Side-chain changes in a minibinder against FtsE

The target is the bacterial cell division ATP-binding protein FtsE.

Target sequence: MENLQTAPMIALNAIAKRYPGPSRDSAVVEALSNIDLTIAEGEIFGIIGKSGAGKSTLIRCINLLERPSAGQVVVAGRDLTSLSDAELRAARREIGMIFQHFNLLANRTVFANVALPLELAGVPRAEIAARVDPLLELVGLAAQRDRYPSQLSGGQKQRVGIARALASRPKVLLCDEATSALDPETTRSILALLRDINRRLKLTIVVITHEMQVIKDLCDRVAVLDHGRIVESGRVFEVFTSPTQPMTKTLIADVIGHELPEGLLERLAQPHLQKGGQVVRLFFTGASADAPLMSALTRQFGLDVNILHGQIDEIQGEPFGSLLVLLEGDVANRQDALTWLDQQGIRTEVVNVA

Starting binder sequence: MEKEKIIVRVDDKEIVIDPDDSVVDLLDVFRDLNYSPSFYEGEIVFELLDDSDDDGSTTFKIGDKVVRISGDDLSKYKNLKEFLKKLR

Co-folded model of the target and the binder:
């Protein structure tokens, strides 16, 4: 039985982007190579990578501020790559953009800043308040309606920018480092707003950021760019808890917390802690997090289990974590236990002290 | 003292812009909204020909003159009023 609706909101088909080199004799710079990407309607999709990986080029190709050198861009079922410049400008108005810089007009009120795209679209003056006031409620700025940007915090300025981007009822919102200039508390507030907008409006959101915590907290799926290529993609939970690429492991290391304390490794080297046992690291995720691991190791395999270190975390309510344990008991029983753990979907890593 | 207003025309629609607004912020806002405005100060028309994100330069046509201004030079103007006066 087939689904009734499966068309992506954004489809990039074999996208490439090349620039002339920095000098006349330099080789052509290929900023993007053979990018295939789909983003579902109502999805929050993240794009990450090191500086220079092609992230900004990719987001600019989505709204064709940068025309790709090859391939096709489809947004909301419309092939943007086939449009004339005039048609493209009109189509891009269906795509909202949020940047790190606030870009507000200092001599317009909050209301007037949000109203600007409606004025430019020719919306009758009598209808503008009916369109803008609900947006101000949505972003929590109803009380600041008649204030000016100089009277706003950085977080409030960003909320004005978000409301303005939504004024034309876009189908897609592109966020290019939208929280990078904000302090952590303000960042969390803006991310909560973006999630609320996504849920209420079913708005498709694409997020470019170098801050992995933003991806962890906000995004449904993620793509990892490296040297202009997508090297890994999938659900944030899967990509972050079971990364397959070295680049991905490096990018997420600080937010997943798999590092052991330095002093712990030194204590594990002490002979009295390792007599008669084996130090093993257990990695568990959602489904495997429900297993009664300690009870099974003791009851089923007759092992003495000492928990040396543990860390449990969540990605958007889905649990994962690791335990570092000392397994003491018969060697055959320890091996049986490791086999059983693997069968339960629990990844194990024997800590090699020899 | 009463401020002179700048009229911005886009796709046959006109809006009023405060001449004390930052020219950089104004161009950035229109770029973000995907509009290419023409600015009117009285009968003088300042036609935006090119607003390149790549090198940050902006090109205007004023009657028979064509003026290209780098992003660094553009940021030196305090507001739209001073900027348009320099282009004349």
């Amino acid at each position: 039985m087939e689904n009734l609706q499966t068309a992506p909101m954004i489809a990039l088909n074999a996208i490439a982007k090349r620039y002339p080199g920095p000098s006349r004799d330099s080789a052509v710079v290929e900023a993007l190579s053979n990018i295939d990407l789909t983003i579902a309607e109502g999805e929050i999709f993240g794009i990450i990578g090191k500086s220079g990986a092609g992230k900004s080029t990719l987001i600019r190709c989505i709204n064709l501020l940068e025309r790709p050198s090859a391939g096709q861009v489809v947004v909301a079922g419309r092939d943007l790559t086939s449009l004339s410049d005039a048609e493209l400008r009109a189509a891009r108005r269906e795509i909202g953009m949020i940047f790190q810089h606030f870009n507000l007009l200092a001599n317009r009120t909050v209301f007037a800043n949000v109203a600007l795209p409606l004025e430019l679209a020719g919306v009758p003056r009598a209808e503008i308040a009916a369109r803008v006031d609900p947006l101000l409620e949505l972003v929590g700025l109803a009380a600041q309606r008649d204030r000016y940007p100089s009277q706003l915090s950085g977080g409030q300025k960003q909320r004005v920018g978000i409301a303005r981007a939504l004024a034309s009822r876009p189908k897609v919102l592109l966020c290019d480092e939208a929280t990078s200039a904000l302090d952590p508390e303000t960042t969390r507030s803006i991310l909560a707003l973006l999630r609320d907008i996504n849920r209420r409006l079913k708005l498709t959101i694409v997020v470019i950021t170098h801050e992995m915590q933003v991806i962890k907290d906000l995004c449904d799926r993620v793509a990892v760019l490296d040297h202009g290529r997508i090297v890994e993609s999938g659900r944030v939970f899967e990509v972050f808890t079971s990364p397959t690429q070295p680049m991905t492991k490096t990018l997420i290391a600080d937010v997943i917390g798999h590092e052991l304390p330095e002093g712990l490794l030194e204590r594990l080297a002490q002979p009295h802690l390792q007599k008669g046992g084996q130090v093993v690291r257990l990695f568990f995720t959602g489904a495997s997090a429900d297993a009664p691991l300690m009870s099974a190791l003791t009851r089923q395999f007759g092992l003495d289990v000492n928990i040396l270190h543990g860390q449990i975390d969540e990605i958007q309510g889905e649990p994962f974590g690791s335990l570092l344990v000392l397994l003491e008991g018969d060697v055959a029983n320890r091996q049986d236990a490791l086999t059983w753990l693997d069968q339960q979907g629990i990844r194990t890593e024997v800590v090699n002290v020899a | 003292m009463e401020k002179e207003k700048i009229i911005v025309r886009v796709d046959d629609k006109e809006i009023v812009i405060d001449p004390d607004d930052s020219v950089v912020d104004l161009l950035d806002v229109f770029r973000d909204l995907n509009y290419s405005p023409s600015f009117y100060e009285g009968e003088i028309v300042f036609e935006l020909l090119d607003d390149s994100d790549d090198d940050g330069s902006t090109t205007f046509k004023i009657g028979d003159k064509v003026v290209r201004i780098s992003g660094d030079d553009l940021s030196k103007y305090k507001n739209l009023k001073e900027f348009l006066k320099k282009l004349r």

All structures and outcomes here are computed, so each verdict reflects a predicted interface and not a measured affinity.

Mutant 1. The starting binder receives Asp28→Asn + Asp32→Glu. Its Asp28 grazes target Asn103, while Asp32 hydrogen-bonds to that residue and rests on target Phe99. The modelled interaction gets stronger, and this mutant becomes the parent sequence. Asn28 settles against Asn103, and Glu32 forms a salt bridge with target Arg164, although the backbone of binder Val16 loses its hydrogen bond to target Arg108. Glutamate's longer reach may explain the gain, but neither change is tested alone.

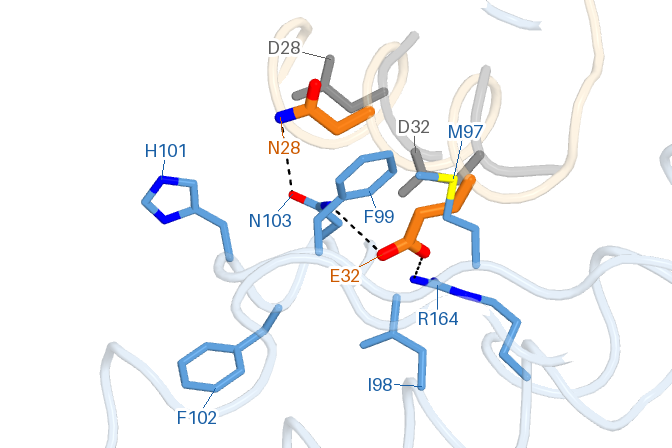
Asp28→Asn + Asp32→Glu near target Phe99, Asn103 and Arg164, with old side chains gray, new ones orange and target residues blue. Only one of the repeated predictions is pictured each time, with dashes for its possible hydrogen bonds; only those that persist from model to model count as bonds in the text.

Mutant 2. Phe30→Tyr + Tyr35→Met alters binder rings that lie against target Leu120, with Tyr35 also meeting target Arg93. The mutant is far inferior by the score and is discarded. It cannot be placed reliably on the target, so its contacts are unknown; disruption of the aromatic cover over Leu120 is one possible cause.

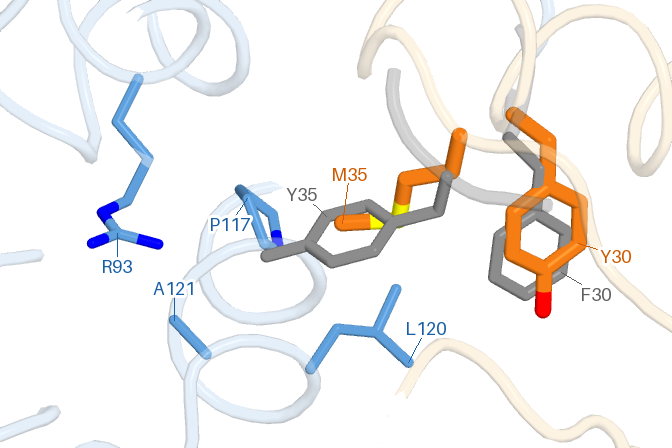
Phe30→Tyr + Tyr35→Met beside target Arg93, Pro117 and Leu120.

Mutant 3. In Phe30→Tyr + Asp54→Tyr, the outgoing phenylalanine contacts target Leu120, and the loop aspartate only brushes target Tyr19. This binder is predicted to bind more weakly, so the parent sequence stays. Its Tyr30 still meets Leu120, and Tyr54 lies against Tyr19. A hydroxyl at position 30 may suit the nonpolar surroundings poorly, which would also fit mutant 2, but both cases involve another change.

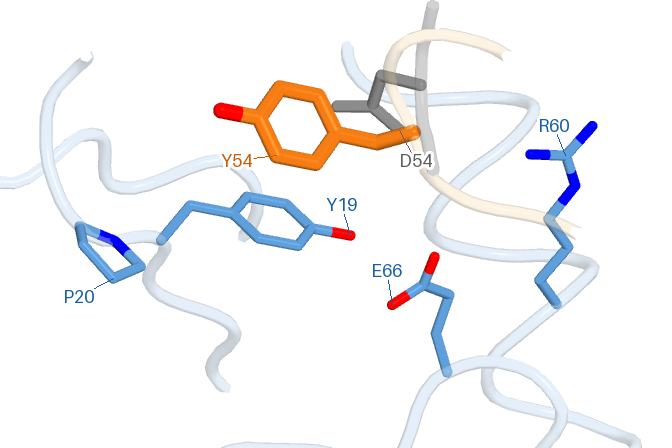
Asp54→Tyr beside target Tyr19, Arg60 and Glu66.

Mutant 4. Val29→Gln + Tyr35→Phe replaces a first-helix valine nestled against target Asn103, Leu105 and Arg164, and the loop tyrosine on target Arg93 and Leu120. The modelled interaction gets weaker, and neither change is kept. Binder Gln29 hydrogen-bonds to Arg164 and reaches target Leu116 but leaves Asn103 and Leu105, while Phe35 loses Arg93. The new bond may not repay those losses or the cost of burying an amide.

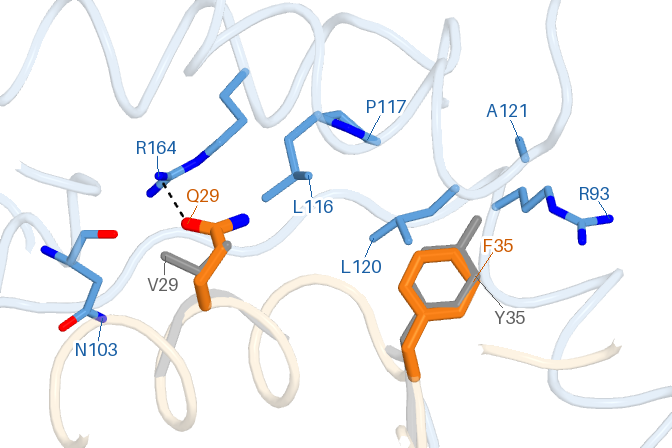
Val29→Gln + Tyr35→Phe among target Arg93, Leu116, Leu120 and Arg164.

Mutant 5. Ile15→Ala + Val29→Ala trims a second-strand isoleucine on target Leu120 and the valine against target Asn103, Leu105 and Arg164. Tighter binding is predicted, and both changes enter the parent sequence. Binder Ala15 retains Leu120, whereas Ala29 makes only glancing contact. The backbones of binder Val16 and Glu32 gain hydrogen bonds to target Arg108 and Met97, respectively. Smaller side chains may let the main chain sit closer.

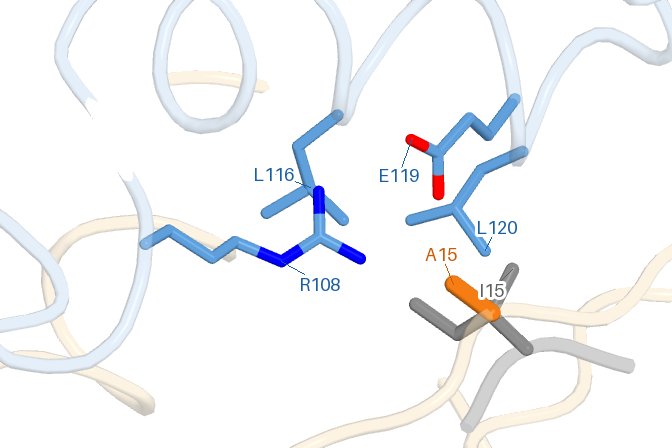
Ile15→Ala near target Arg108, Glu119 and Leu120.

Mutant 6. Asp20→Ile + Asp21→Ser alters the loop before the binder's first helix. Asp20 skims target Asn107, while Asp21 contacts target Leu105 and hydrogen-bonds to the Asn107 side chain and the target backbone at Ala106 and Asn107. By the score, the mutant is greatly inferior, and it is dropped. No dependable binding arrangement emerges. Serine is probably a poor substitute for a carboxylate that grips the backbone, though Ile20 may share the blame.

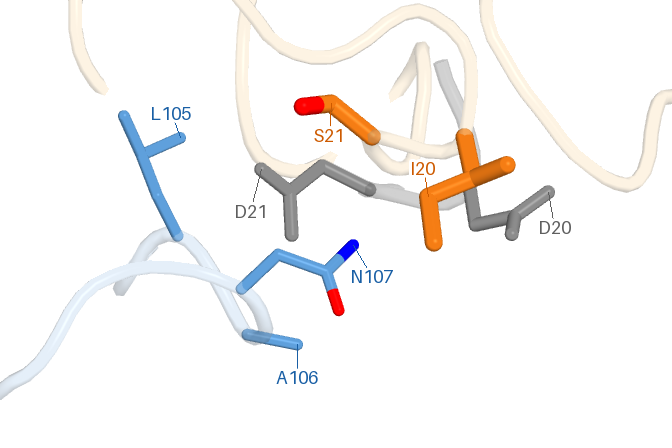
Asp20→Ile + Asp21→Ser alongside target Leu105, Ala106 and Asn107.

Mutant 7. Ala15→Tyr + Asp18→Ser replaces binder residues resting on target Leu120 and Asn107, respectively. The modelled interaction gets much weaker, leaving the parent sequence in place. Tyr15 hydrogen-bonds to the backbone of target Glu119 and Ser18 to Asn107, but binder Val16 loses its backbone bond to target Arg108. The bulky ring plausibly displaces the strand, and removing the charge at position 18 may also hurt.

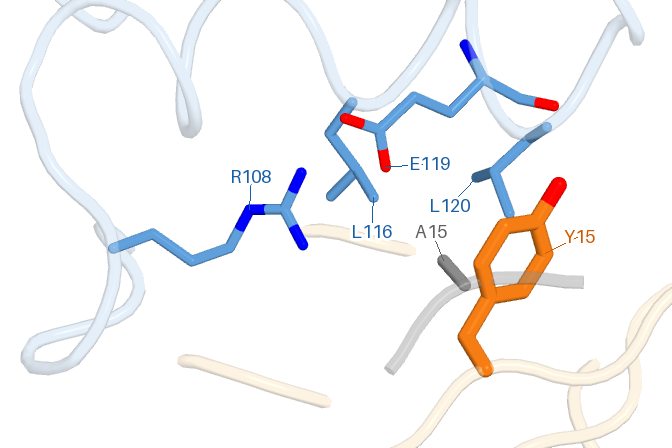
Ala15→Tyr near target Arg108, Glu119 and Leu120.

Mutant 8. Asp18→Tyr + Arg31→Val removes charged binder side chains, the loop aspartate against target Asn107 and a helix arginine against target Phe99. The mutant is predicted to bind far more weakly and is set aside. Its position on the target is too uncertain for contacts to explain the result. Tyrosine could crowd the loop, or valine could be too short to reach Phe99.

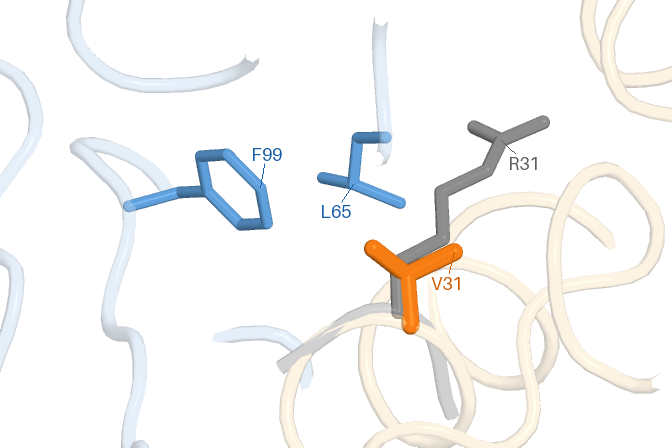
Arg31→Val beside target Leu65 and Phe99.

Mutant 9. Asp21→Glu + Leu26→Val lengthens the loop acid bonded to target Ala106 and Asn107 and shortens a helix residue on target Leu105. This pair is superior by the score and is carried forward. Binder Glu21 keeps the bonds to the target backbone and now lies against Ala106, though it gives up the bond to the Asn107 side chain. Binder Val26 still meets Leu105. The longer acid and smaller hydrophobe may together fit this target loop more snugly.

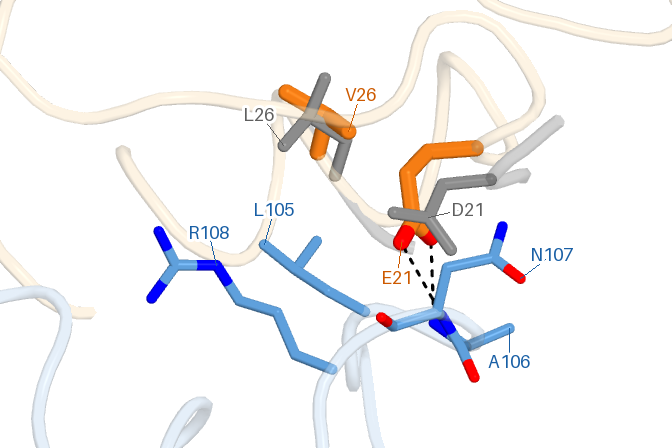
Asp21→Glu + Leu26→Val along target Leu105, Ala106 and Asn107.

Mutant 10. Val16→Ala + Phe30→Leu affects the strand residue whose backbone bonds to target Arg108 and the helix ring on target Leu120. Weaker binding is predicted, so the parent sequence stands. Binder Ala16 preserves the backbone bond, but Leu30 scarcely reaches Leu120, and binder Val10 loses contact with it. Thinner packing around Leu120 is the likely cause.

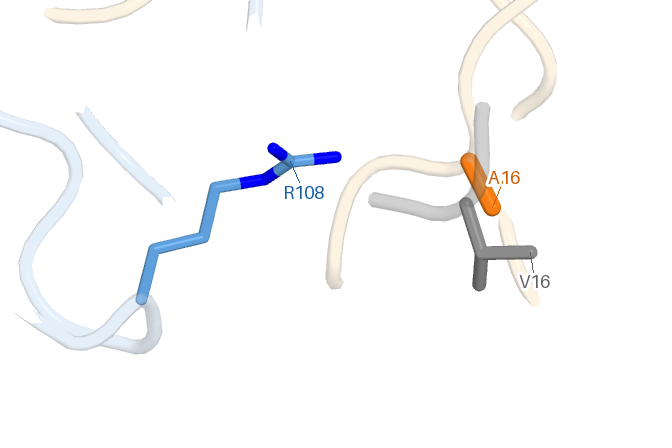
Val16→Ala next to target Arg108.

Mutant 11. Ile17→Leu + Asp18→Glu exchanges a strand residue in light contact with target Leu105, Arg108 and Leu116, and the loop acid on target Asn107. The modelled interaction is essentially unchanged, and the pair is not adopted. Binder Leu17 remains marginal and Glu18 stays on Asn107, suggesting that similar chemistry is tolerated here.

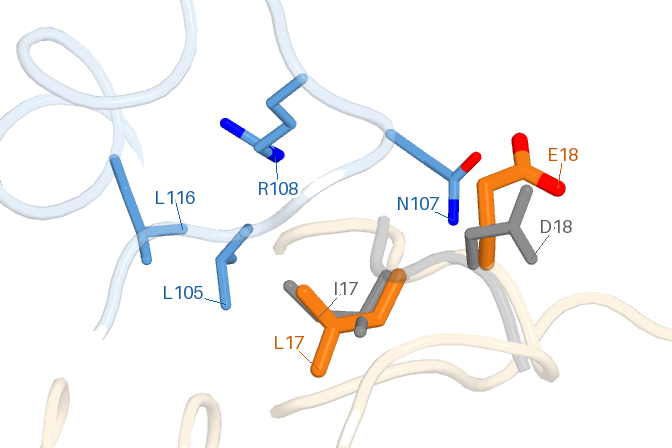
Ile17→Leu + Asp18→Glu near target Leu105, Asn107 and Arg108.

Mutant 12. Ala15→Ser + Val16→Ala alters the binder's second strand, where Ala15 contacts target Glu119 and Leu120 and the Val16 backbone bonds to target Arg108. The mutant is predicted to bind more tightly and becomes the parent sequence. Ser15 stays on Leu120 and adds hydrogen bonds to Arg108 and Glu119, while Ala16 keeps the backbone bond. A small hydroxyl probably engages these charged neighbors without crowding the strand.

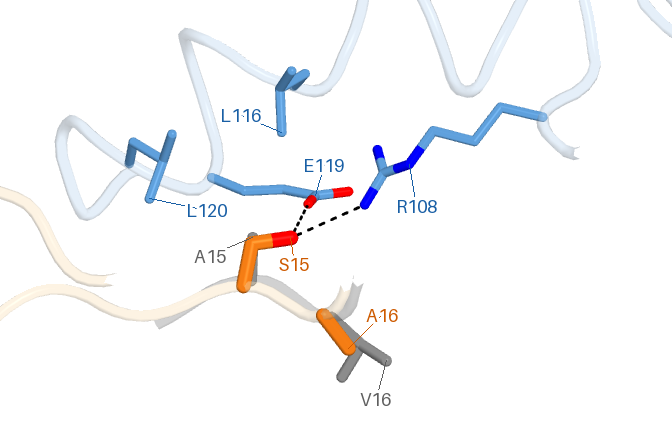
Ala15→Ser + Val16→Ala beside target Arg108, Glu119 and Leu120.

Mutant 13. Ala16→Val + Ser52→Phe restores valine where the binder backbone bonds to target Arg108, and replaces a loop serine that brushes target Lys17, Leu65 and Glu66. The result is about level by the score, and the parent sequence is retained. The backbone bond persists, and binder Phe52 rests on target Arg60 and Leu65. Unless these changes offset each other, the gain in mutant 12 probably comes from Ser15.

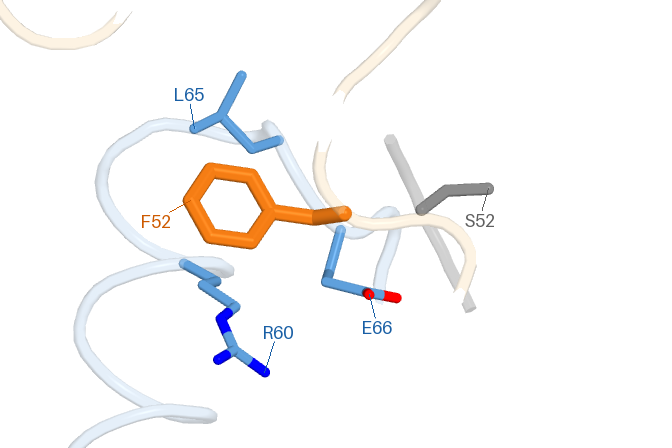
Ser52→Phe near target Arg60, Leu65 and Glu66.

Mutant 14. The changes are Asn34→Gln + Ile69→Val. The binder's loop residue Asn34 hydrogen-bonds to target Asn63 and the backbone of target Arg92 and Ile95, while its strand residue Ile69 has no lasting target contact. Predicted binding hardly moves, and neither change is kept. Gln34 holds the bonds to Asn63 and Ile95, and Val69 stays uninvolved, so either amide seems to serve.

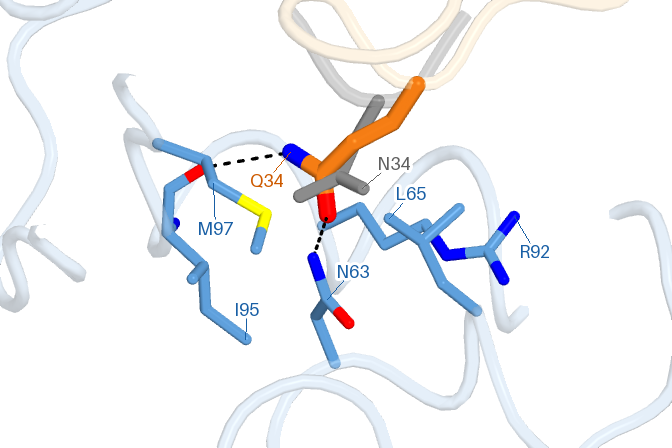
Asn34→Gln among target Asn63, Arg92 and Ile95.

The best design overall is mutant 12, which is predicted to bind far more tightly than the starting binder and has a confidently modelled interface. Relative to the start, it carries Ile15→Ser + Val16→Ala + Asp21→Glu + Leu26→Val + Asp28→Asn + Val29→Ala + Asp32→Glu.

Final binder sequence: MEKEKIIVRVDDKESAIDPDESVVDVLNAFRELNYSPSFYEGEIVFELLDDSDDDGSTTFKIGDKVVRISGDDLSKYKNLKEFLKKLR

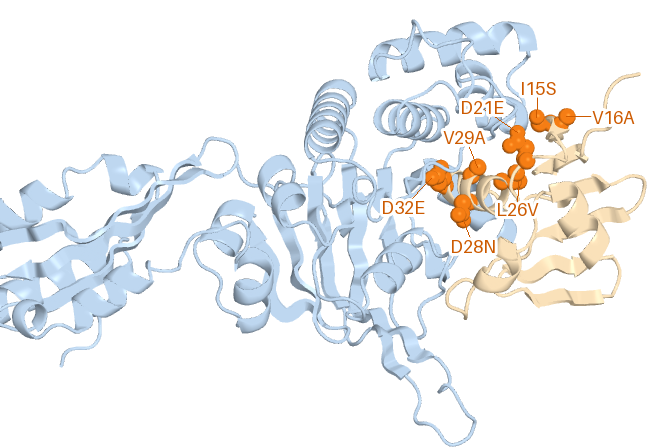
The final complex, with the target pale blue, the binder pale orange and side chains that differ from the start as orange spheres.

The predictions favor a binder that combines acidic anchors with aromatic packing. Binder Glu21 grips the target backbone at Ala106 and Asn107, while binder Glu32 pairs with target Arg164 and lies along target Met97 to Phe99. Binder Phe30 and Tyr35 cover target Leu120, and an amide at binder position 34 bonds to target Asn63 and Ile95. Small side chains are favored at binder positions 15 and 29, with serine at 15 reaching target Arg108 and Glu119. Position 16 acts through its backbone and accepts alanine or valine.

Although the evidence comes from paired changes, the predictions argue against tyrosine at binder position 15, glutamine at 29, replacement of Phe30 or Tyr35, and loss of the charged side chains at 18, 21 and 31. They also suggest that a new hydrogen bond is of little use when it displaces existing contacts.